# A minibinder against the aromatic face of a primase C-terminal 2 domain

A tryptophan is the most distinctive residue at this site, sharing a helical surface with a tyrosine, two arginines and several acidic side chains. The target is a Primase C-terminal 2 domain-containing protein from Alphaproteobacteria, and its partner is a 90-residue minibinder. All structures and changes in binding here are computed rather than measured.

Target sequence: MSKQNLADMIGAFDCLAAAGFTVGAEWQAAHEICQAHEGEAPFDWGHALCHRIEGDDWNADYWYRRAGKRRGSGTVAEEWSVIKAELAAHL

Starting binder: MSEEEVRKASKELIKEYRKEFDELLKLVKEKHKDNAKFMKEAKKIEKDFNDMETSIETMGPKAIDIEIFEEILDDMIEDLIELFGLPANQ

Predicted structure:
């Protein structure tokens, strides 16, 4: 898992956050980065968040299980903050 | 297991669940045919099962985890059982 790939993920999800966590071009870019790194836990967690954002519950649940994580009890923004903090610790 | 073997096993797992799922779905729809809320819930579960079945054809090779599929399929069956248990007049 490269630090550049983690930085790219953070950049994409920060753009998604700036767009208001809505389905659109920013969502698509974040989703594609996660798909490119399926099986790596940080990207699988981001993948789950993407499906949470779009309301695809079974798919979100699948990727949370793959990542070894749970849906955050708070807002999408709060969950992204937790993911981002964990990713930043690996940089 | 090879990527092709994992995909084939996952398709067989879903096929095994399909029979039980369809039988329960029929019972739920028949019991609750006049309840728009419960019919909407049943149709959502049906859509999710069908979408999962279709998704396995296009999922990346490292994305397929048979045990996770089984857990989610079990949850869908349990959701149908729970919906079937609700009183028809609610």
């Amino acid at each position: 898992m490269s630090k550049q790939n983690l930085a790219d993920m953070i950049g994409a999800f920060d753009c998604l956050a700036a767009a208001g966590f809505t389905v659109g071009a920013e969502w698509q870019a974040a989703h594609e980065i996660c798909q490119a790194h399926e099986g790596e836990a940080p990207f699988d967690w981001g993948h789950a968040l993407c499906h949470r954002i779009e309301g695809d519950d079974w798919n979100a649940d699948y990727w949370y299980r793959r990542a070894g994580k749970r849906r955050g009890s708070g807002t999408v923004a709060e969950e992204w903050s937790v993911i981002k903090a964990e990713l930043a610790a690996h940089l | 297991m090879s990527e092709e073997e994992v995909r084939k096993a996952s398709k067989e797992l879903i096929k095994e669940y399909r029979k039980e799922f369809d039988e329960l779905l029929k019972l739920v729809k028949e019991k609750h045919k006049d309840n728009a809320k419960f019919m909407k819930e049943a149709k959502k579960i049906e859509k999710d099962f069908n979408d999962m079945e279709t998704s396995i054809e296009t999922m990346g090779p490292k994305a397929i985890d048979i045990e996770i599929f089984e857990e989610i399929l079990d949850d869908m069956i349990e959701d149908l059982i729970e919906l079937f248990g609700l009183p028809a007049n609610q």

At the start, the binder's helix 2 lies against target Trp58, and the following loop makes backbone hydrogen bonds to target Tyr62 and Arg66. Helix 3 covers that tyrosine and forms salt bridges to target Arg65. Each mutant is built on the running best, the best design so far.

## Helix 3 and the loop around target Tyr62

Once I68M is introduced, the predicted interaction weakens sharply. Binder Ile68, on helix 3, rests against target Tyr62, Arg65 and Arg66, whereas the mutant cannot be placed reliably. A compact, branched side chain may fit here better than flexible methionine.

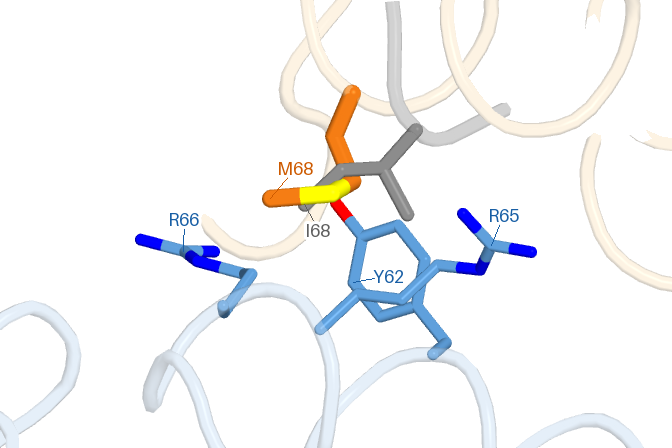
I68M is shown with the old side chain in gray, the new one in orange, and target Tyr62, Arg65 and Arg66 in blue. Each close-up shows one of several predicted models, with close polar atoms joined by dashes; the text follows the consensus of the predictions, so the two can differ.

A63Q in the binder's loop produces looser predicted binding than the running best. Glutamine keeps the backbone hydrogen bonds to target Tyr62 and Arg66 and adds a hydrogen bond to target Glu38, but loses alanine's packing against target Trp63. Binder Asp65 also shifts its packing from the arginine to the tyrosine. The extra bond apparently does not repay the disturbed fit.

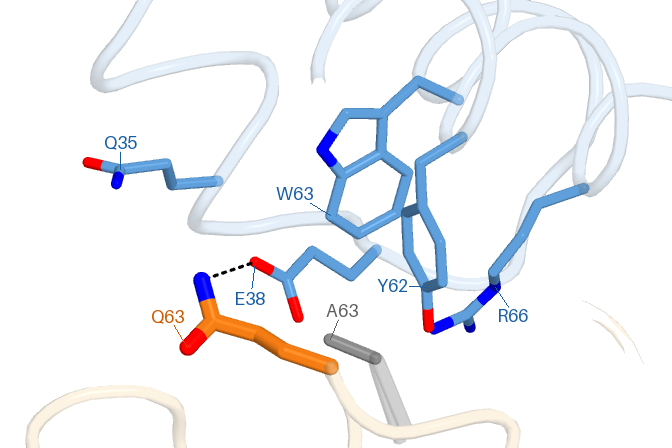
A63Q is shown with target Glu38, Tyr62, Trp63 and Arg66.

## Helix 2, target Trp58 and the adjoining loop

For the M52A mutant, computed affinity falls. Alanine still touches target Trp58 from helix 2, and binder Asp51 and Ile72 gain contact with that ring as Asp48 loses it. A methyl group probably covers the indole less well than methionine does.

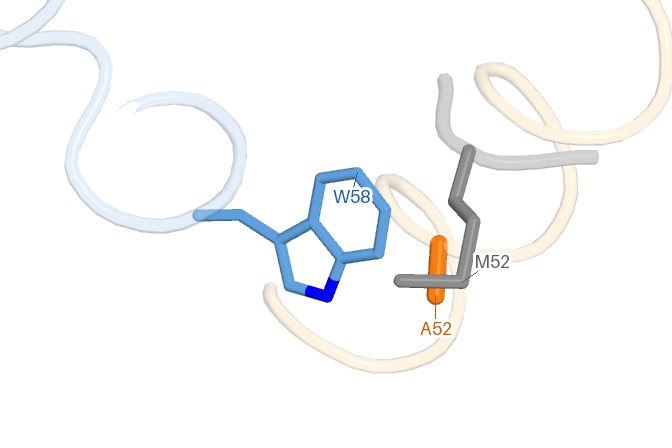
M52A is shown beside target Trp58.

Carrying D51S and G60D, the binder is improved in predicted binding. Binder Asp51 only grazes target Trp58, while serine hydrogen-bonds to it, and binder Ile72 gains contact with target Asp61. In the loop, the new Asp60 sits near the like charge of target Glu38. Serine looks the likelier contributor, but neither mutation is tested alone. Both are carried forward.

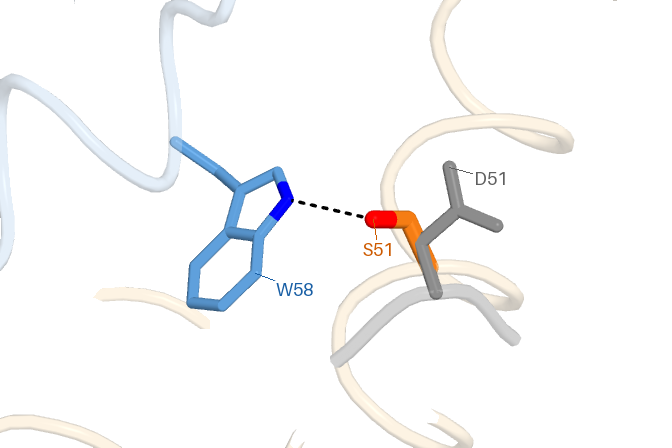
D51S is shown beside target Trp58.

Together, A63G and F69W render the binder far less sticky toward the target in the prediction. Glycine preserves the loop's backbone hydrogen bonds but may make it too flexible. On helix 3, binder Phe69 touches target Trp58 and Tyr62, whereas the bulkier tryptophan keeps only the tyrosine. Either change could be responsible.

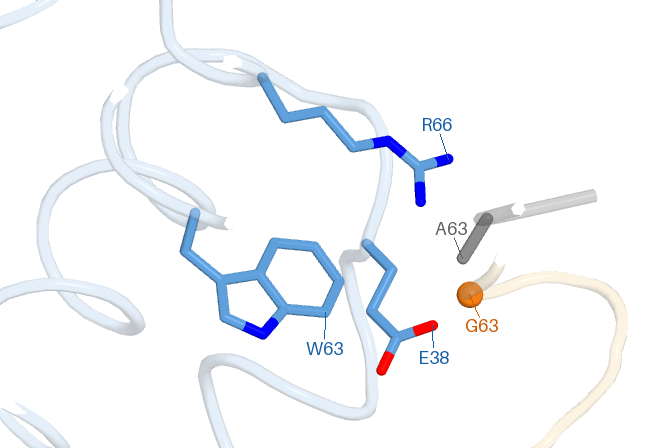
A63G is shown with target Glu38, Trp63 and Arg66.

For the binder carrying S55V, modelled association is strongly favored over the running best. Both side chains lie against target Trp58 from helix 2, and binder Ile72 loses its contact with target Asp61, so the contacts alone do not explain the gain. Valine plausibly offers the indole a better nonpolar surface in this arrangement. This mutant becomes the running best.

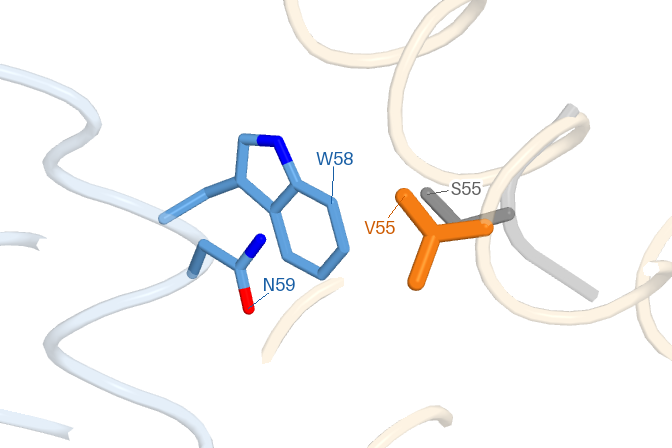
S55V is shown with target Trp58 and Asn59.

Once D60E is introduced, the predicted interaction persists essentially unaltered. The longer side chain escapes the like charge of target Glu38 but finds no lasting partner, and binder Met59 loses contact with target Trp63. These effects may cancel, or both may be small. The binder keeps Asp60.

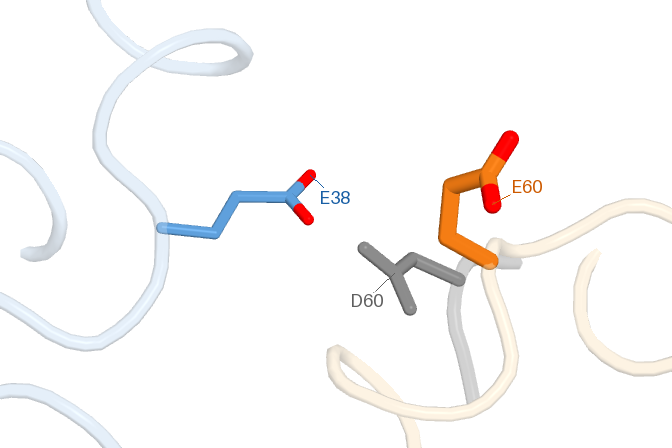
D60E is shown near target Glu38.

The pair D48F and M52P produces much looser predicted binding. Binder Asp48 and Met52 both lean on target Trp58, and the mutant has no dependable docking arrangement. Proline lacks the amide hydrogen a helix needs, so distortion of helix 2 is a reasonable suspicion, though the phenylalanine may also crowd the site.

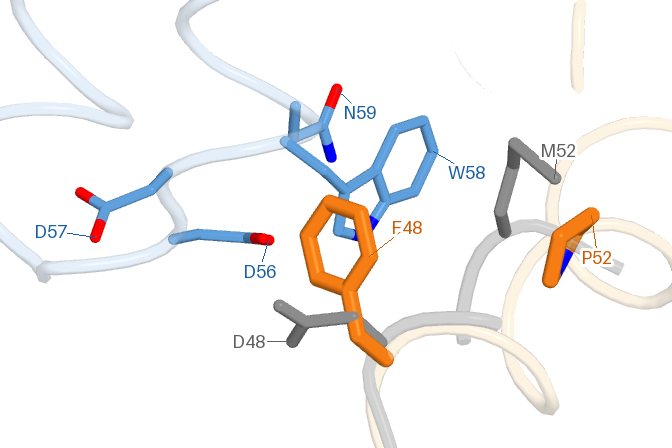
D48F and M52P are laid onto the earlier design's pose, with target Asp56, Asp57, Trp58 and Asn59.

For the mutant with A63G and D65V, computed affinity falls steeply. In the running best, binder Ala63 touches target Glu38, and both loop residues make backbone hydrogen bonds to target Tyr62. The mutant's placement is too uncertain to assign contacts. Flexible glycine and branched valine may change the loop shape that presents those backbone groups.

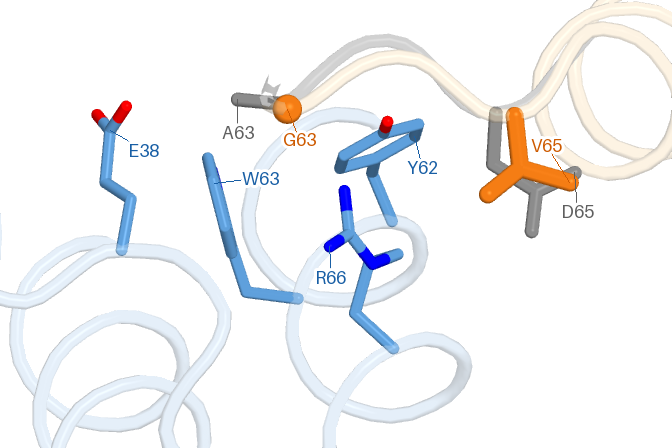
A63G and D65V are laid onto the earlier design's pose, with target Glu38, Tyr62, Trp63 and Arg66.

## Both helices, from target Asp56 to Arg65

Carrying S51F, D60N, F69W and E71M, the binder is severely impaired in predicted binding. Binder position 51 trades its hydrogen bond to target Trp58 for packing against target Asp56, and binder positions 55 and 69 lose the indole too. Methionine cannot keep binder Glu71's salt bridge to target Arg65. Asparagine removes the like charge near target Glu38, which apparently cannot offset these losses.

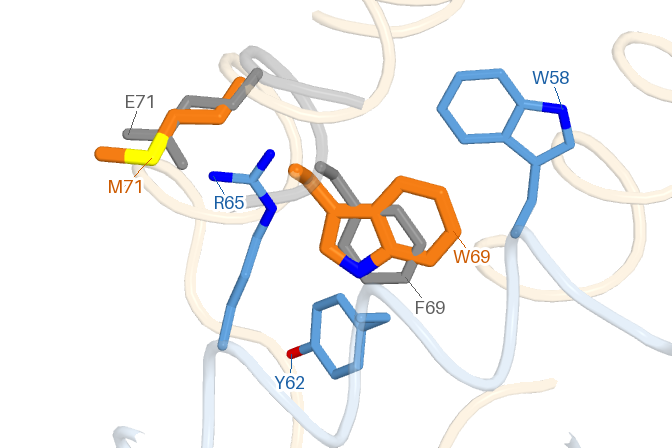
F69W and E71M are shown with target Trp58, Tyr62 and Arg65.

N50D leaves the binder about as sticky as the running best in the prediction. Neither asparagine nor aspartate at this helix 2 position engages the target consistently, which probably explains the indifference to added charge. The binder retains Asn50.

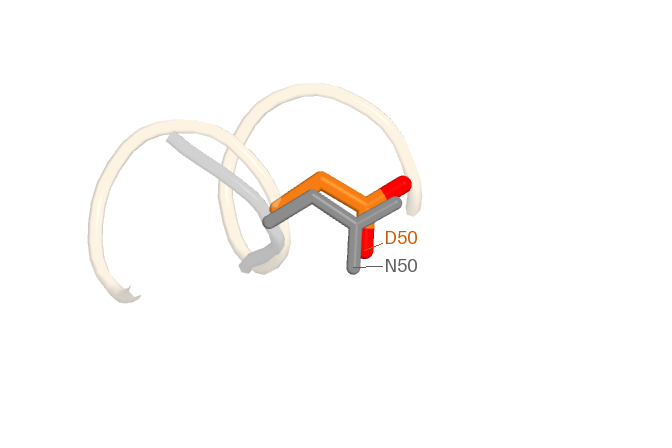
N50D is shown with no target residue close enough to draw.

With K43E, D48S, S51N and F69V, modelled association is strongly disfavored relative to the running best. Binder position 43 stays out of contact. Binder Ser48 gains hydrogen bonds to target Asp56 and Asn59, and binder Asn51 also bonds to that aspartate. However, target Trp58 loses its hydrogen bond with binder position 51 and its packing with positions 55 and 69. Uncovering the ring may outweigh the polar gains.

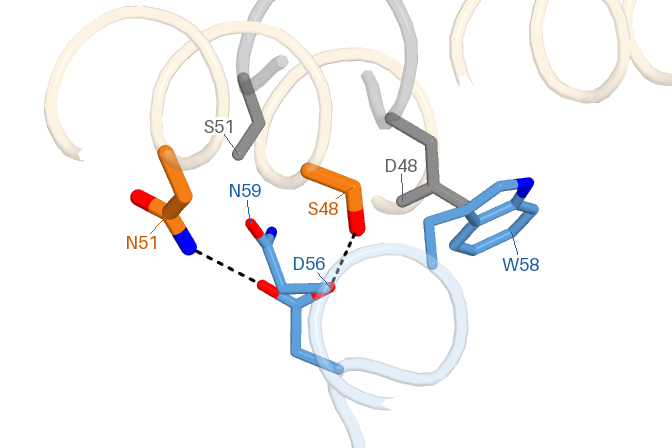
D48S and S51N are shown with target Asp56, Trp58 and Asn59.

Once D48S, V55S, F69L and D75K are introduced, the predicted interaction strengthens. Binder Ser48 hydrogen-bonds to target Asp56 and Asn59 while still touching Trp58. Lysine at binder position 75 gives up a salt bridge to target Arg65 but removes a like charge near target Asp61. Binder Leu69 only brushes target Tyr62.

The surroundings of target Trp58 are also reorganized: binder positions 51, 52, 55 and 69 release it, while Lys44 and Ile45 take it up. Binder Met52 now rests on target Asn59. This replacement cover may explain why the valine can be spared, although no single mutation can be credited. All four are carried forward.

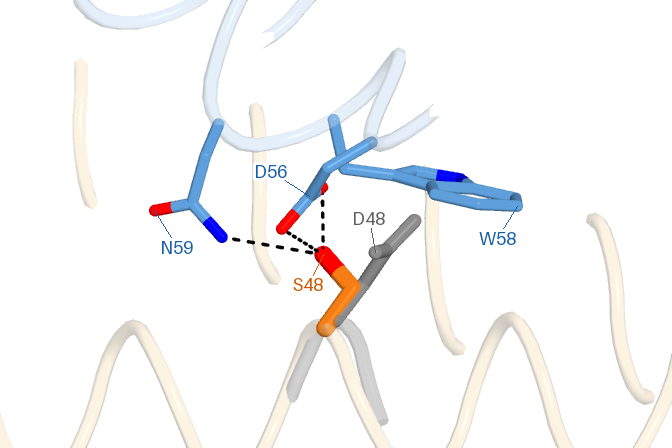
D48S is shown with target Asp56, Trp58 and Asn59, with the old binder laid onto the new pose.

## The loop at target Glu38 and its flanking helices

Combining S48Y, S51H, A63E and E71D produces far looser predicted binding than the running best. The binder shifts, meeting target Trp58 with His51, Met52, Ser55 and Ile56 in place of Lys44 and Ile45. Binder Tyr48 exchanges serine's hydrogen bonds for bonding to target Asp61, while the histidine bonds to target Asp56. Binder Glu63 brings negative charge against target Glu38, and the shorter binder Asp71 scarcely reaches target Arg65. Both electrostatic changes plausibly hurt.

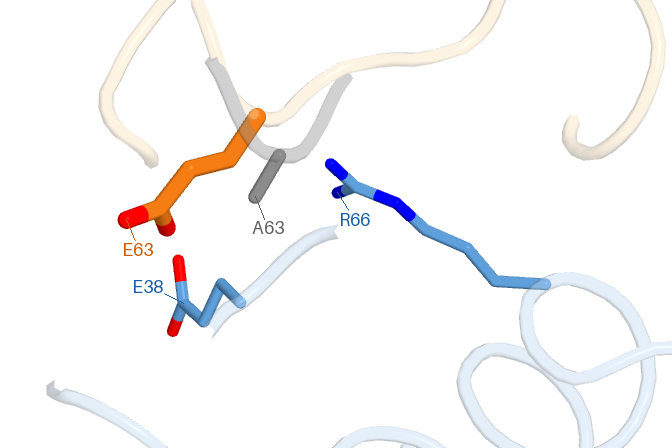
A63E is shown with target Glu38 and Arg66, with the old binder laid onto the new pose.

For the mutant with I45G, A63Y, E71R and K75Y, computed affinity drops sharply. Binder positions 44 and 45 lose target Trp58, and binder Ser48 loses target Asn59. Binder Arg71 turns the salt bridge with target Arg65 into a likely repulsion. Of the new tyrosines, Tyr63 lies against target Glu38 and Gly39 instead of Trp63, and Tyr75 makes only glancing contacts. These costs cannot be separated.

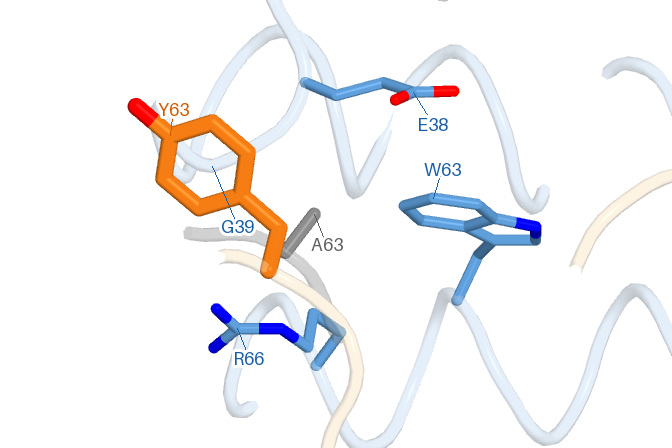
A63Y is shown with target Glu38, Gly39, Trp63 and Arg66.

Carrying K40A, K44R, S51N and M59F, the binder is impaired in predicted binding. Binder position 40 remains out of contact. Binder Arg44 keeps target Trp58 and adds a salt bridge to target Asp57 and a hydrogen bond to the target's Gly55 backbone. Binder Asn51 bonds to target Asp56, and binder Phe59 touches target Tyr62 and Trp63, as methionine does. These contacts do not account for the decline.

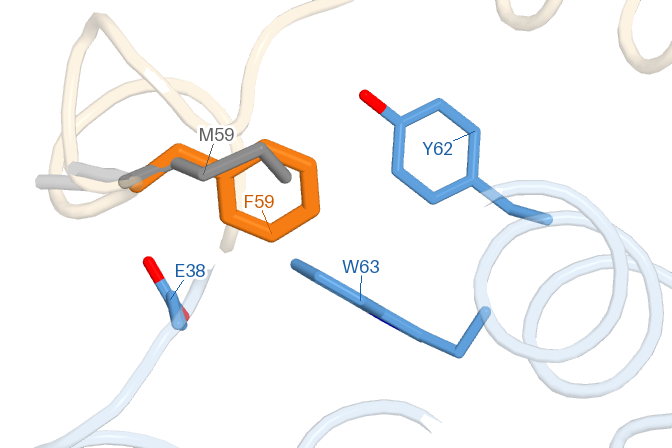
M59F is shown with target Glu38, Tyr62 and Trp63.

With M52R, E71A, I72A and K75R, modelled association is heavily disfavored, and no trustworthy placement emerges. In the running best, binder Met52 touches target Asn59, binder Glu71 pairs with target Arg65, and binder Ile72 spans target Trp58, Asp61 and Tyr62. Binder Lys75 is marginal. The alanines probably remove both packing and charge pairing, while Arg52 may be hard to accommodate.

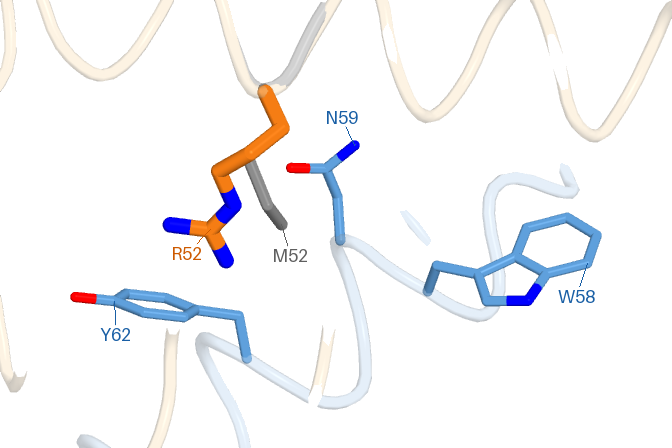
M52R is laid onto the earlier design's pose, with target Trp58, Asn59 and Tyr62.

## The whole interface

The best design overall carries D48S, D51S, G60D, F69L and D75K, with position 55 back at serine. It is predicted to bind far better than the start, and its interface is modelled with confidence.

Final binder: MSEEEVRKASKELIKEYRKEFDELLKLVKEKHKDNAKFMKEAKKIEKSFNSMETSIETMDPKAIDIEILEEILDKMIEDLIELFGLPANQ

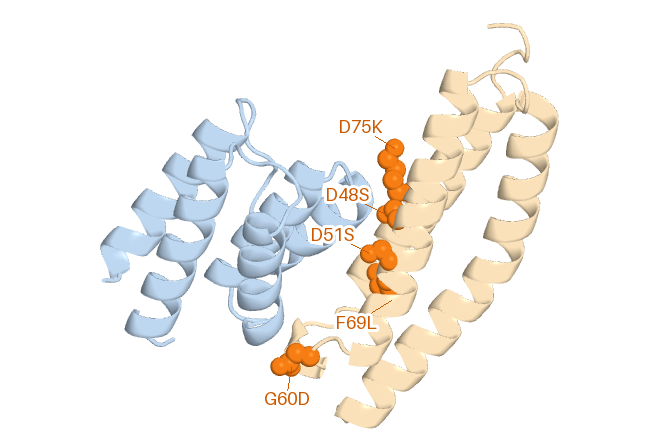
The final complex is shown with the target in pale blue, the binder in pale orange, and side chains that differ from the start as orange spheres.

The predictions favor nonpolar cover for target Trp58. Binder Met52 and Val55 supply it in one arrangement, while the final design uses Lys44, Ile45, Ile72 and Met76, with a hydrogen bond from Asp79. A small hydroxyl side chain at binder position 48 suits target Asp56 and Asn59, apparently provided the indole stays covered.

Around target Tyr62, they favor aliphatic side chains at binder Met59, Ile68 and Ile72. The loop does best with a small alanine at 63, leaving binder positions 62, 63 and 65 to make backbone hydrogen bonds to target Tyr62 or Arg66. Binder position 71 appears to need glutamate's charge and reach for target Arg65, though its replacements all come with other mutations.

The predictions argue against methionine at binder position 68, alanine at 52 and glutamine at 63. Less directly, the combined mutants caution against glycine or bulk at 63, tryptophan at 69, proline in helix 2, and hydrogen bonds gained at the expense of packing on the target's aromatic rings.